Designing an antibody Fv against a Bacillaceae DUF4288 domain-containing protein

The site on this DUF4288 domain-containing protein from Bacillaceae posed a mixed chemical problem. Its helices offered charged and amide side chains among hydrophobic ones, while a neighboring strand offered backbone hydrogen bonds. An antibody had to cover the nonpolar patches without leaving polar groups buried and unpaired. All structures and outcomes here were computed by structure prediction, and no binding was measured.

Target sequence: MYNWLSIKVVANQRQDDQAAQDTYEFFHDILTEDHLVSDLSVEVSHEYYVVHYRQNGEEDSKKFPVELIEALLTSIENEPKYNHQ

Starting Fv: VH: QVQLVQSGAEVKKPGASVKVSCKASGYTFTKYYINWVRQAPGQGLEWMGLIEPKDNIKNYAQKLQGRVTMTTDTSTSTAYMELRSLRSDDTAVYYCARYDFKNNLDYWGQGTLVTVSS VL: DIQMTQSPSSLSASVGDRVTITCKASQNVYSNLGWYQQKPGKAPKRLIYSASNLASGVPSRFSGSGSGTEFTLTISNLQPEDFATYYCQQQFLFYVTFGQGTKLEIK

A model of the two together, with the target as the first chain:
Amino acid sequence: MYNWLSIKVVANQRQDDQAAQDTYEFFHDILTEDHLVSDLSVEVSHEYYVVHYRQNGEEDSKKFPVELIEALLTSIENEPKYNHQ
Amino acid sequence: QVQLVQSGAEVKKPGASVKVSCKASGYTFTKYYINWVRQAPGQGLEWMGLIEPKDNIKNYAQKLQGRVTMTTDTSTSTAYMELRSLRSDDTAVYYCARYDFKNNLDYWGQGTLVTVSS
Amino acid sequence: DIQMTQSPSSLSASVGDRVTITCKASQNVYSNLGWYQQKPGKAPKRLIYSASNLASGVPSRFSGSGSGTEFTLTISNLQPEDFATYYCQQQFLFYVTFGQGTKLEIK
Repeated sequence: MYNWLSIKVVANQRQDDQAAQDTYEFFHDILTEDHLVSDLSVEVSHEYYVVHYRQNGEEDSKKFPVELIEALLTSIENEPKYNHQ
Repeated sequence: QVQLVQSGAEVKKPGASVKVSCKASGYTFTKYYINWVRQAPGQGLEWMGLIEPKDNIKNYAQKLQGRVTMTTDTSTSTAYMELRSLRSDDTAVYYCARYDFKNNLDYWGQGTLVTVSS
Repeated sequence: DIQMTQSPSSLSASVGDRVTITCKASQNVYSNLGWYQQKPGKAPKRLIYSASNLASGVPSRFSGSGSGTEFTLTISNLQPEDFATYYCQQQFLFYVTFGQGTKLEIK
């Protein structure tokens, strides 16, 4: 869940980054195909990403601090070698 | 060619709900976000929220939290915005617009007038 | 939340003039800023995306500049069809904010 959401944020902001796109699809497929997660929904706020989902017939949710989920994007955006095309 | 076609004008009473549809065509619906933006008569543009069809990611404007729900139907390439507990100051034109993080809001629906009157 | 402040709120100008509209962000938005034109009774139309890229079909007399926290829309050789309201709009991840608008009127 964390890895999928963390790379989703990167892939969204860097849509021409094919490695980020491929990594996102990889983690998305793990969730939906290997772990049979369905009914995914993400609510964003100032403080948290809240992921709602269904697995094994049960509804559940996981909450992640914004700074945890956005840390990878922040790191990439601050590295000169990733930002000069 | 990309098109966003919205449902027709509505007249509602205070306390009712309204659900506006936005049918997309000419592109892969799941690759882009849909934003909802409203404009009261004589006023500026007010962002209401966004939704991503692929992963159902949504964020609502703080002042509308609890009253708004945004959904999509990927089988019909249609986005929906429902606003509940309507008040007279919800009278506005409601727009849907496509969004992809680089191109800003590139294509807009024609607008849906919602009038809330007693 | 990121605040977007446009200036001026309104201005009057003549055909042929050069006008400048400024948009300031309360924090760094990088180049994630768009400019829109709206005429009465119509949906907004995108003019500029990613701070400085001219949208397809928009006349070259429109230009955008800036990055970070301060952005400028410039209209050179103002034409009668340019009298409209102009909005800036920032985006970052899942947040979109509009400036309050600048009404451009004919003198």

Numbering runs sequentially along each chain, without an antibody numbering scheme. Antibody residues are marked heavy or light, and all others belong to the target. Each variant was made from, and compared with, the working design: the best so far, initially the starting Fv.

1. The first variant combined heavy E52Q, I57Y and F101L. Heavy Glu52 had formed a salt bridge with Lys8, heavy Ile57 had rested against Lys8 and Val42, and heavy Phe101 against Asn12. It ranked far worse and was dropped. No reliable complex emerged, so lost charge and altered shape could not be separated as causes.

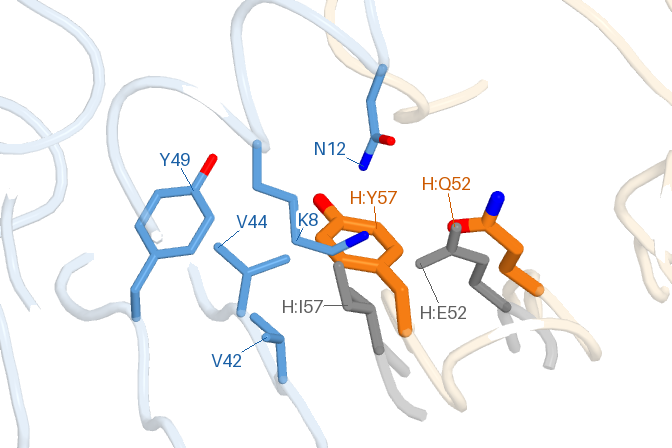
Heavy I57Y and E52Q near target Lys8, Asn12 and Val42, with old side chains gray, new ones orange and target residues blue. Throughout, dashed lines are the polar contacts of just the one model drawn; the text counts only contacts that most of the models share.

2. Light Q91H and L93G changed CDR-L3. Light Gln91 had no persistent contact, whereas light Leu93 lay against Val9, Gln13, Glu70 and Leu73 and hydrogen-bonded to Gln13 through its backbone. Computed binding went down sharply, and the pair was set aside. The model could not place the antibody with confidence, leaving the cause open.

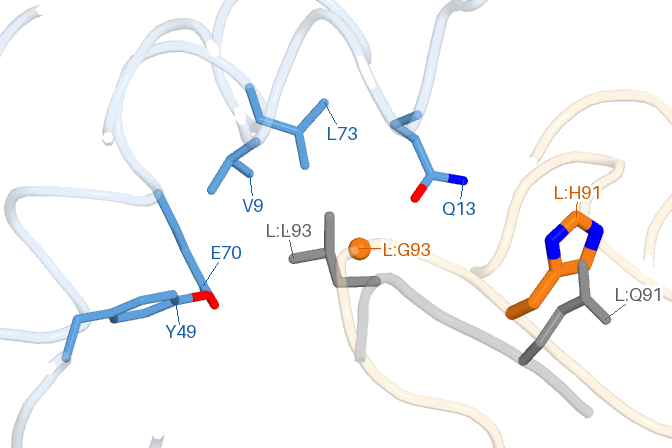
Light L93G and Q91H with target Val9, Gln13, Glu70 and Leu73.

3. Heavy D55S and K102R came with light F92I. In CDR-H2, heavy Asp55 had nestled against Trp4 and Lys8, salt-bridged Lys8 and hydrogen-bonded to Tyr24 and His28. Heavy Lys102 had paired with Asp16, and light Phe92 had touched Gln13. The variant ranked worse and was discarded. Its pose was uncertain, though losing the well-connected carboxylate was a plausible cost.

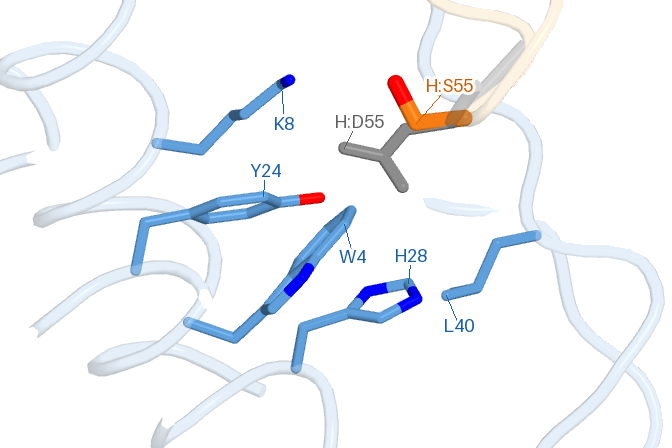
Heavy D55S with target Trp4, Lys8, Tyr24 and His28.

4. Heavy D55T altered the same aspartate, alongside heavy K58L at a residue whose backbone bonded to that of Val42 and Val44. The substitutions were predicted to diminish binding and were not kept. Heavy Leu58 preserved the backbone pairing, but heavy Thr55 reached only Lys8. A neutral hydroxyl probably could not replace a carboxylate shared among several partners.

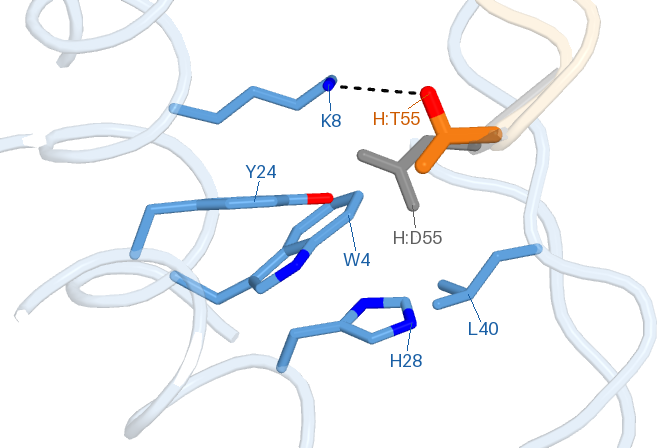
Heavy D55T with target Trp4, Lys8, Tyr24 and His28.

5. Heavy N59R and light F92V replaced side chains touching Val44 and Gln13, respectively. The ranking was essentially unchanged, and the working design stayed. Heavy Arg59 still met Val44, while light Val92 lost steady contact and a few other light-chain contacts faded. Neither original side chain appeared essential.

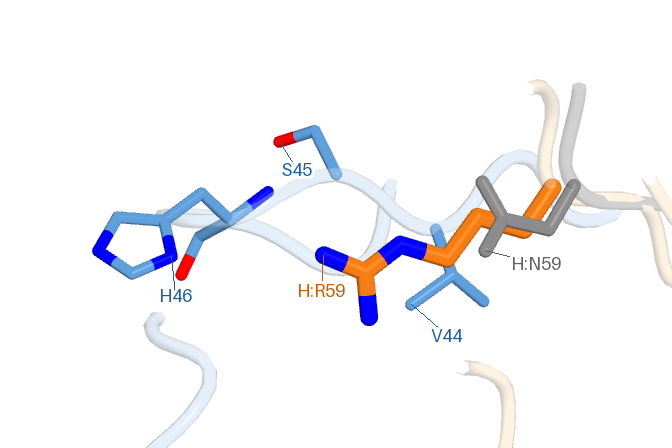
Heavy N59R with target Val44, Ser45 and His46.

6. Heavy D55L put a hydrocarbon in place of the aspartate beside Lys8, Tyr24 and His28, and light F92N replaced the ring against Gln13. This variant was expected to be a much weaker binder and was rejected. No dependable pose was found. Leucine can neither pair with a charge nor accept side-chain hydrogen bonds, which may have mattered here.

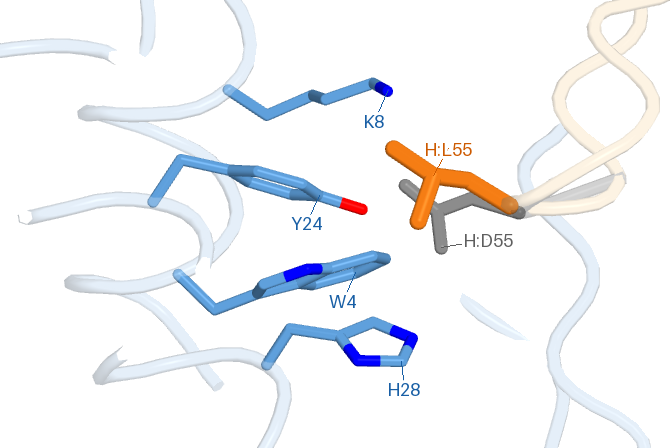
Heavy D55L, with the variant laid onto the earlier design's pose, near target Trp4, Lys8, Tyr24 and His28.

7. Heavy E52Q neutralized a salt-bridge partner of Lys8, while heavy D100G trimmed a CDR-H3 residue without lasting contacts. Computed binding went down, so neither was retained. Heavy Gln52 offered Lys8 only a hydrogen bond, and heavy Gly100 grazed Gln15. CDR-H3 shifted toward Gln15 and Asp16, and heavy Asn56 lost its backbone bond to Val42. Either the missing charge or a looser loop could have been responsible.

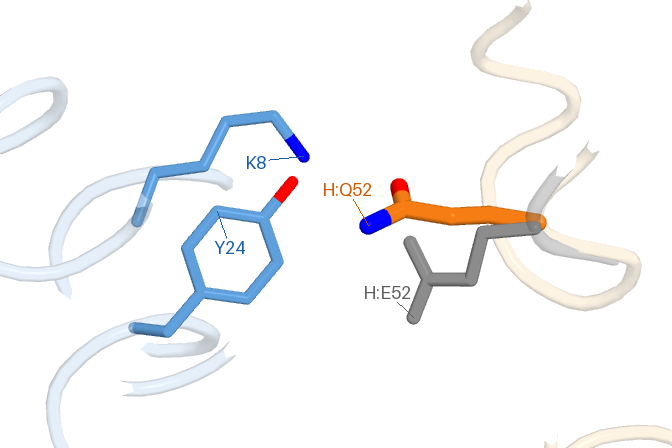
Heavy E52Q with target Lys8 and Tyr24, the old binder laid onto the new pose.

8. Heavy Y33P and N103G were combined with light Q91H. Of the old residues, only heavy Tyr33 in CDR-H1 had a steady contact, a hydrogen bond to Asn12. The variant ranked far better and became the working design, carrying all three substitutions forward. None of the new residues engaged the target consistently, and the salt bridge from heavy Lys54 to Glu25 disappeared, so contacts did not explain the gain. Proline and glycine may have reshaped the loops, but no single substitution could be credited.

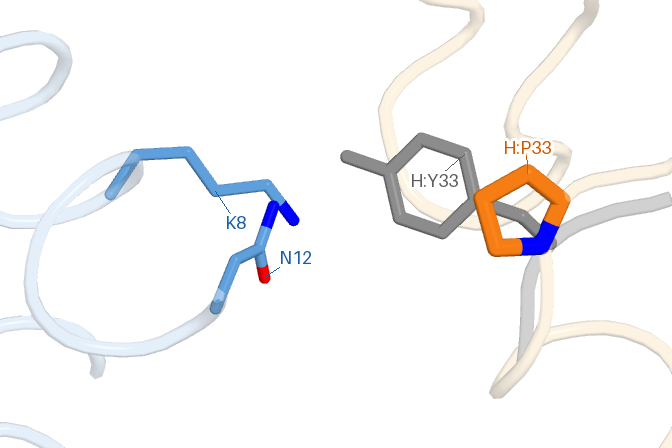
Heavy Y33P with target Lys8 and Asn12.

9. Heavy D55Q accompanied light L93Y and F94Y. Heavy Asp55 had engaged Trp4, Lys8 and Tyr24; light Leu93 had touched Val9, Gln13, Glu70 and Leu73; light Phe94 had lain against Val44 and Tyr49. Predicted to bind far more weakly, the variant was abandoned. It yielded no trustworthy complex, perhaps because it lost a charge while crowding CDR-L3.

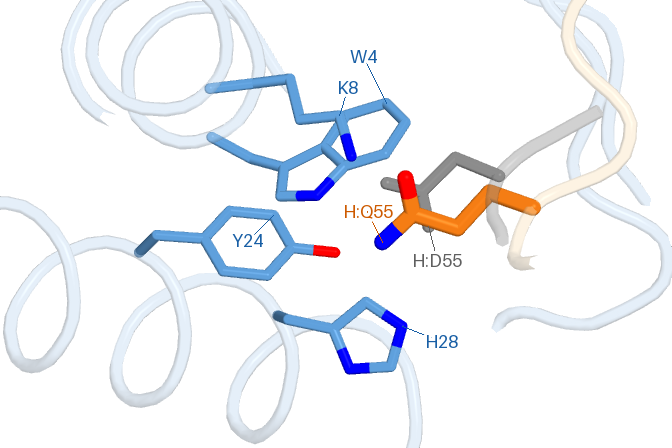
Heavy D55Q, with the variant laid onto the earlier design's pose, near target Trp4, Lys8, Tyr24 and His28.

10. Heavy I57T and light F94I shrank two hydrophobic residues, the first against Lys8 and Val42, the second against Val44 and Tyr49. Computed binding fell steeply, and the working design stood. Both kept their neighbors, and heavy Thr57 added a hydrogen bond to Lys8. However, light Leu93 slipped off Val9 and Gln13, and light Tyr95 off Val44. The smaller side chains probably fitted less snugly.

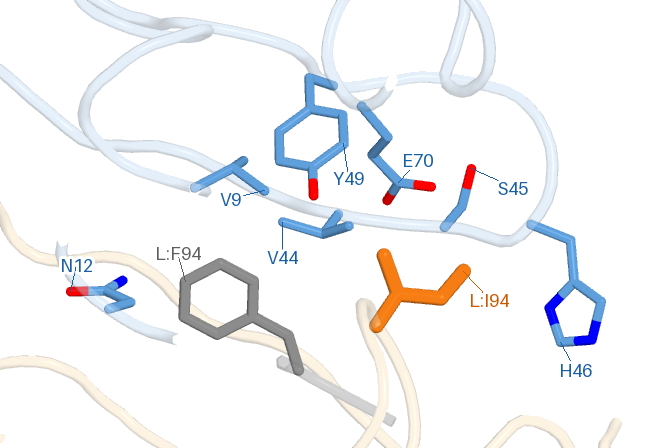
Light F94I with target Val9, Val44 and Tyr49.

11. Heavy F101Q, light F94L and light Y95S removed three aromatic rings. Heavy Phe101 had touched Asn12, and light Phe94 had touched Val44 and Tyr49. Light Tyr95 had covered Val44 and hydrogen-bonded to Glu70 and the Ser45 backbone. The result ranked worse and was not adopted. Heavy Gln101 only brushed Gln15 and Asp16, light Leu94 moved to Asn12, and light Ser95 held nothing steadily. Losing the light chain's cover over Val44 was a likely cost.

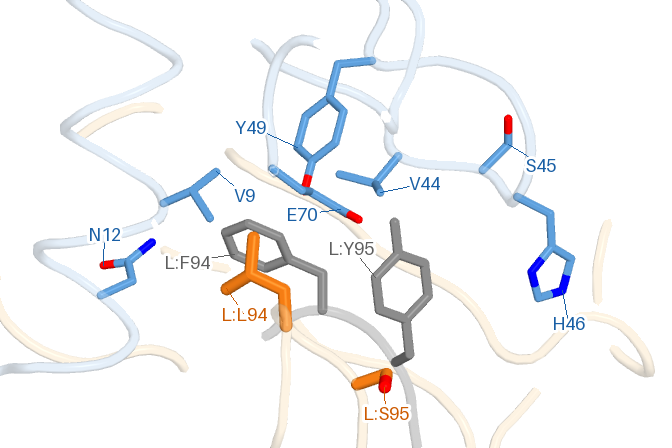
Light F94L and Y95S with target Asn12, Val44, Ser45, Tyr49 and Glu70.

12. Heavy N56H changed a residue that touched Ser41 and paired with the Val42 backbone, and heavy F101L changed the ring on Asn12. The pair was predicted to diminish binding greatly and was left behind. Heavy His56 kept both interactions, heavy Leu101 moved to Gln15, and light Tyr95 lost Val44 and Glu70. These shifts did not clearly account for so large a drop.

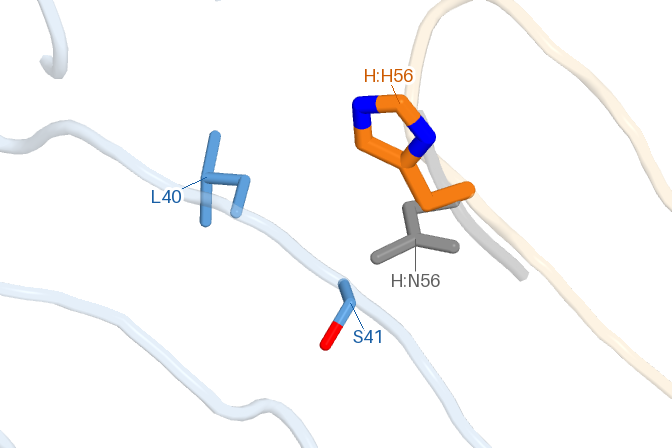
Heavy N56H with target Leu40 and Ser41.

13. Light N32S altered a CDR-L1 residue that skimmed Gln13, and light Y95R replaced the tyrosine spanning Val44, Ser45 and Glu70. This variant was expected to be a weaker binder and went no further. Light Ser32 hydrogen-bonded to Gln13 and light Arg95 salt-bridged Glu70, but the latter missed Val44 and Ser45, and light Asp1 released His46. The new polar bonds apparently did not repay those losses.

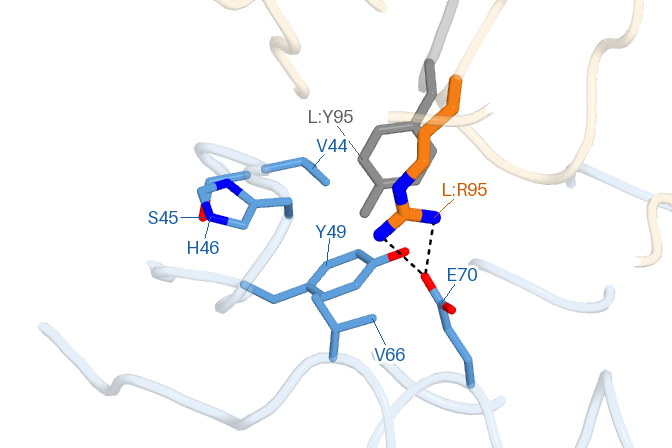
Light Y95R with target Val44, Ser45, His46 and Glu70.

14. Light N32F and F94W enlarged the residue skimming Gln13 and the ring against Val44 and Tyr49. The variant ranked worse and was not kept. Light Phe32 reached Glu77, while light Trp94 added Lys8, Val9 and a hydrogen bond to Tyr49. Light Tyr95 lost its bond to Glu70, possibly through crowding. A broader contact surface did not ensure a better prediction.

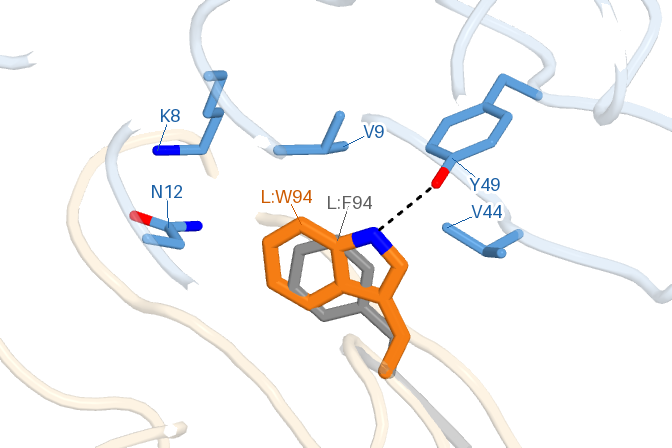
Light F94W with target Lys8, Val9, Val44 and Tyr49.

15. Heavy Y99K changed a CDR-H3 residue with no regular partner, and light L93G removed the side chain against Val9, Gln13, Glu70 and Leu73. The variant was predicted to bind more tightly and became the working design. Heavy Lys99 hydrogen-bonded to the Asn12 backbone, the light Gly93 backbone bonded to Asn12 and Gln13, and heavy Lys31 and Tyr32 reached Gln15. Glycine may have let the loop approach the helix while lysine secured it, though their effects were not separated. Light L93G and Q91H had fared poorly together in variant 2, suggesting that their value depended on the heavy-chain substitutions.

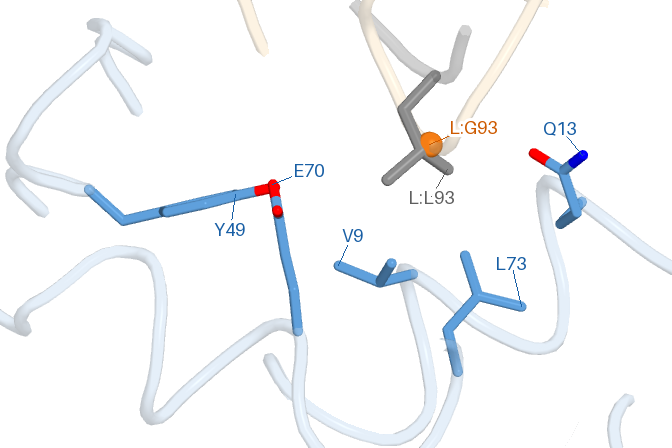
Light L93G with target Val9, Gln13, Glu70 and Leu73.

16. Heavy K31Q and Y32S changed the CDR-H1 residues holding Gln15, by a backbone bond and by packing, respectively. Light G93V added a side chain where the backbone met Asn12 and Gln13. Computed binding dropped sharply, and all three were rejected. Both new heavy residues merely grazed Gln15. Light Val93 kept the backbone bonds and touched Val9, but light Phe94 lost Val9 and light Tyr95 lost Val44 and Ser45. The branched valine may have displaced its neighbors as the hold on Gln15 loosened.

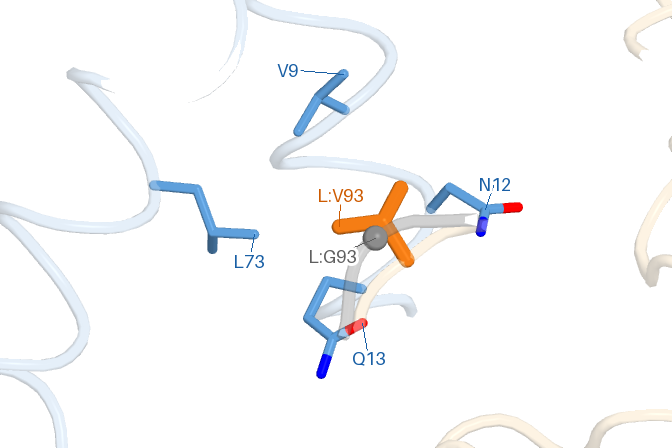
Light G93V with target Val9, Asn12 and Gln13.

17. Heavy K99E reversed the charge of the lysine bonded to the Asn12 backbone, and light Y95P replaced the tyrosine engaging Val44, Ser45 and Glu70. The variant ranked far worse and was discarded. Its placement was unreliable, but glutamate cannot donate lysine's hydrogen bond, and proline lacks tyrosine's reach and hydroxyl.

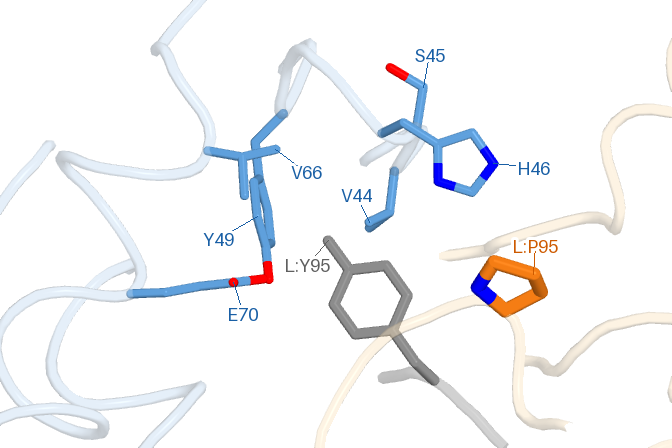
Light Y95P, with the variant laid onto the earlier design's pose, near target Val44, Ser45 and Glu70.

18. Heavy P33H, I57W and K99N were made together. Heavy Pro33 had lightly touched Asn12, heavy Ile57 had rested on Lys8 and Val42, and heavy Lys99 had bonded to the Asn12 backbone. The variant was expected to be a much weaker binder and was dropped. Heavy His33 met Asn12 and heavy Trp57 extended to Leu5 and Tyr49, but heavy Asn99 lost the bond and CDR-H1 let go of Gln15. Added bulk and a shorter hydrogen-bond donor may both have disturbed the fit.

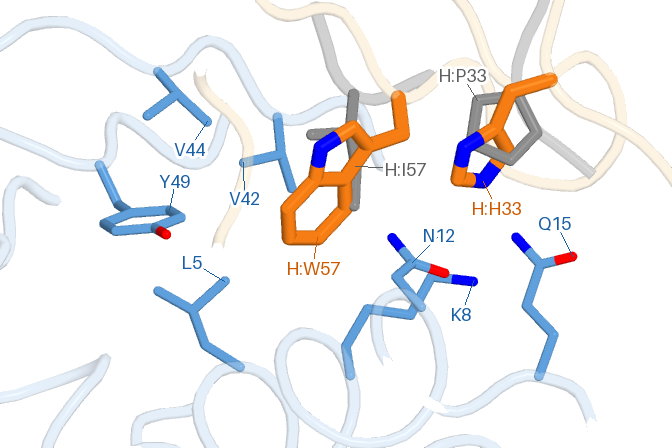
Heavy I57W and P33H with target Leu5, Lys8, Asn12, Val42 and Tyr49.

The best design overall was variant 15, carrying heavy Y33P, Y99K and N103G with light Q91H and L93G. It ranked far better than the starting Fv, and its interface was predicted with confidence.

Final Fv: VH: QVQLVQSGAEVKKPGASVKVSCKASGYTFTKYPINWVRQAPGQGLEWMGLIEPKDNIKNYAQKLQGRVTMTTDTSTSTAYMELRSLRSDDTAVYYCARKDFKGNLDYWGQGTLVTVSS VL: DIQMTQSPSSLSASVGDRVTITCKASQNVYSNLGWYQQKPGKAPKRLIYSASNLASGVPSRFSGSGSGTEFTLTISNLQPEDFATYYCQQHFGFYVTFGQGTKLEIK

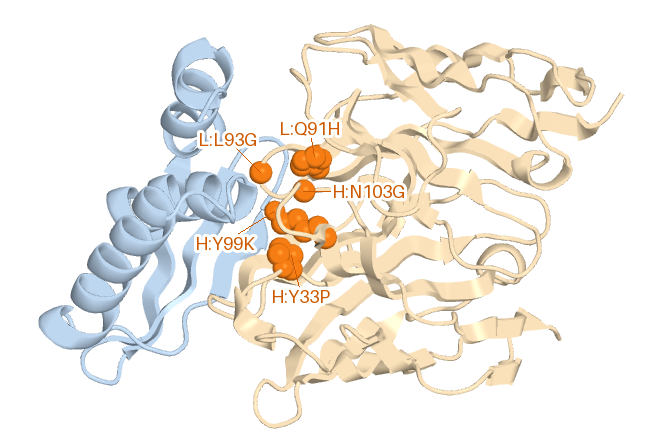
The final complex, with the target pale blue, the antibody pale orange and side chains that differ from the start shown as orange spheres.

Because substitutions always came in groups, the preferences at single positions remained inferences. Around Lys8, the predictions favored carboxylates at heavy 52 and 55, with heavy Asp55 also hydrogen-bonding to Trp4, Tyr24 and His28. Along the strand, they favored backbone pairing from heavy 56 and 58 to Val42 and Val44, with a medium-sized hydrophobic isoleucine at heavy 57. Near Asn12, Gln13 and Gln15, they favored a long donor such as lysine at heavy 99, retention of heavy Lys31, Tyr32 and Phe101, and glycine at light 93, provided the accompanying heavy-chain changes were present. Heavy Pro33, heavy Gly103 and light His91 were favored as a set despite little direct contact.

In CDR-L3, the predictions favored phenylalanine at light 94, against Val9 and Tyr49, and tyrosine at light 95, whose ring and hydroxyl suited the mixed surface of Val44, Ser45 and Glu70. They argued against neutralizing heavy 52 or 55, resizing heavy 57 or light 94, replacing light Tyr95, and adding bulk merely to gain contacts.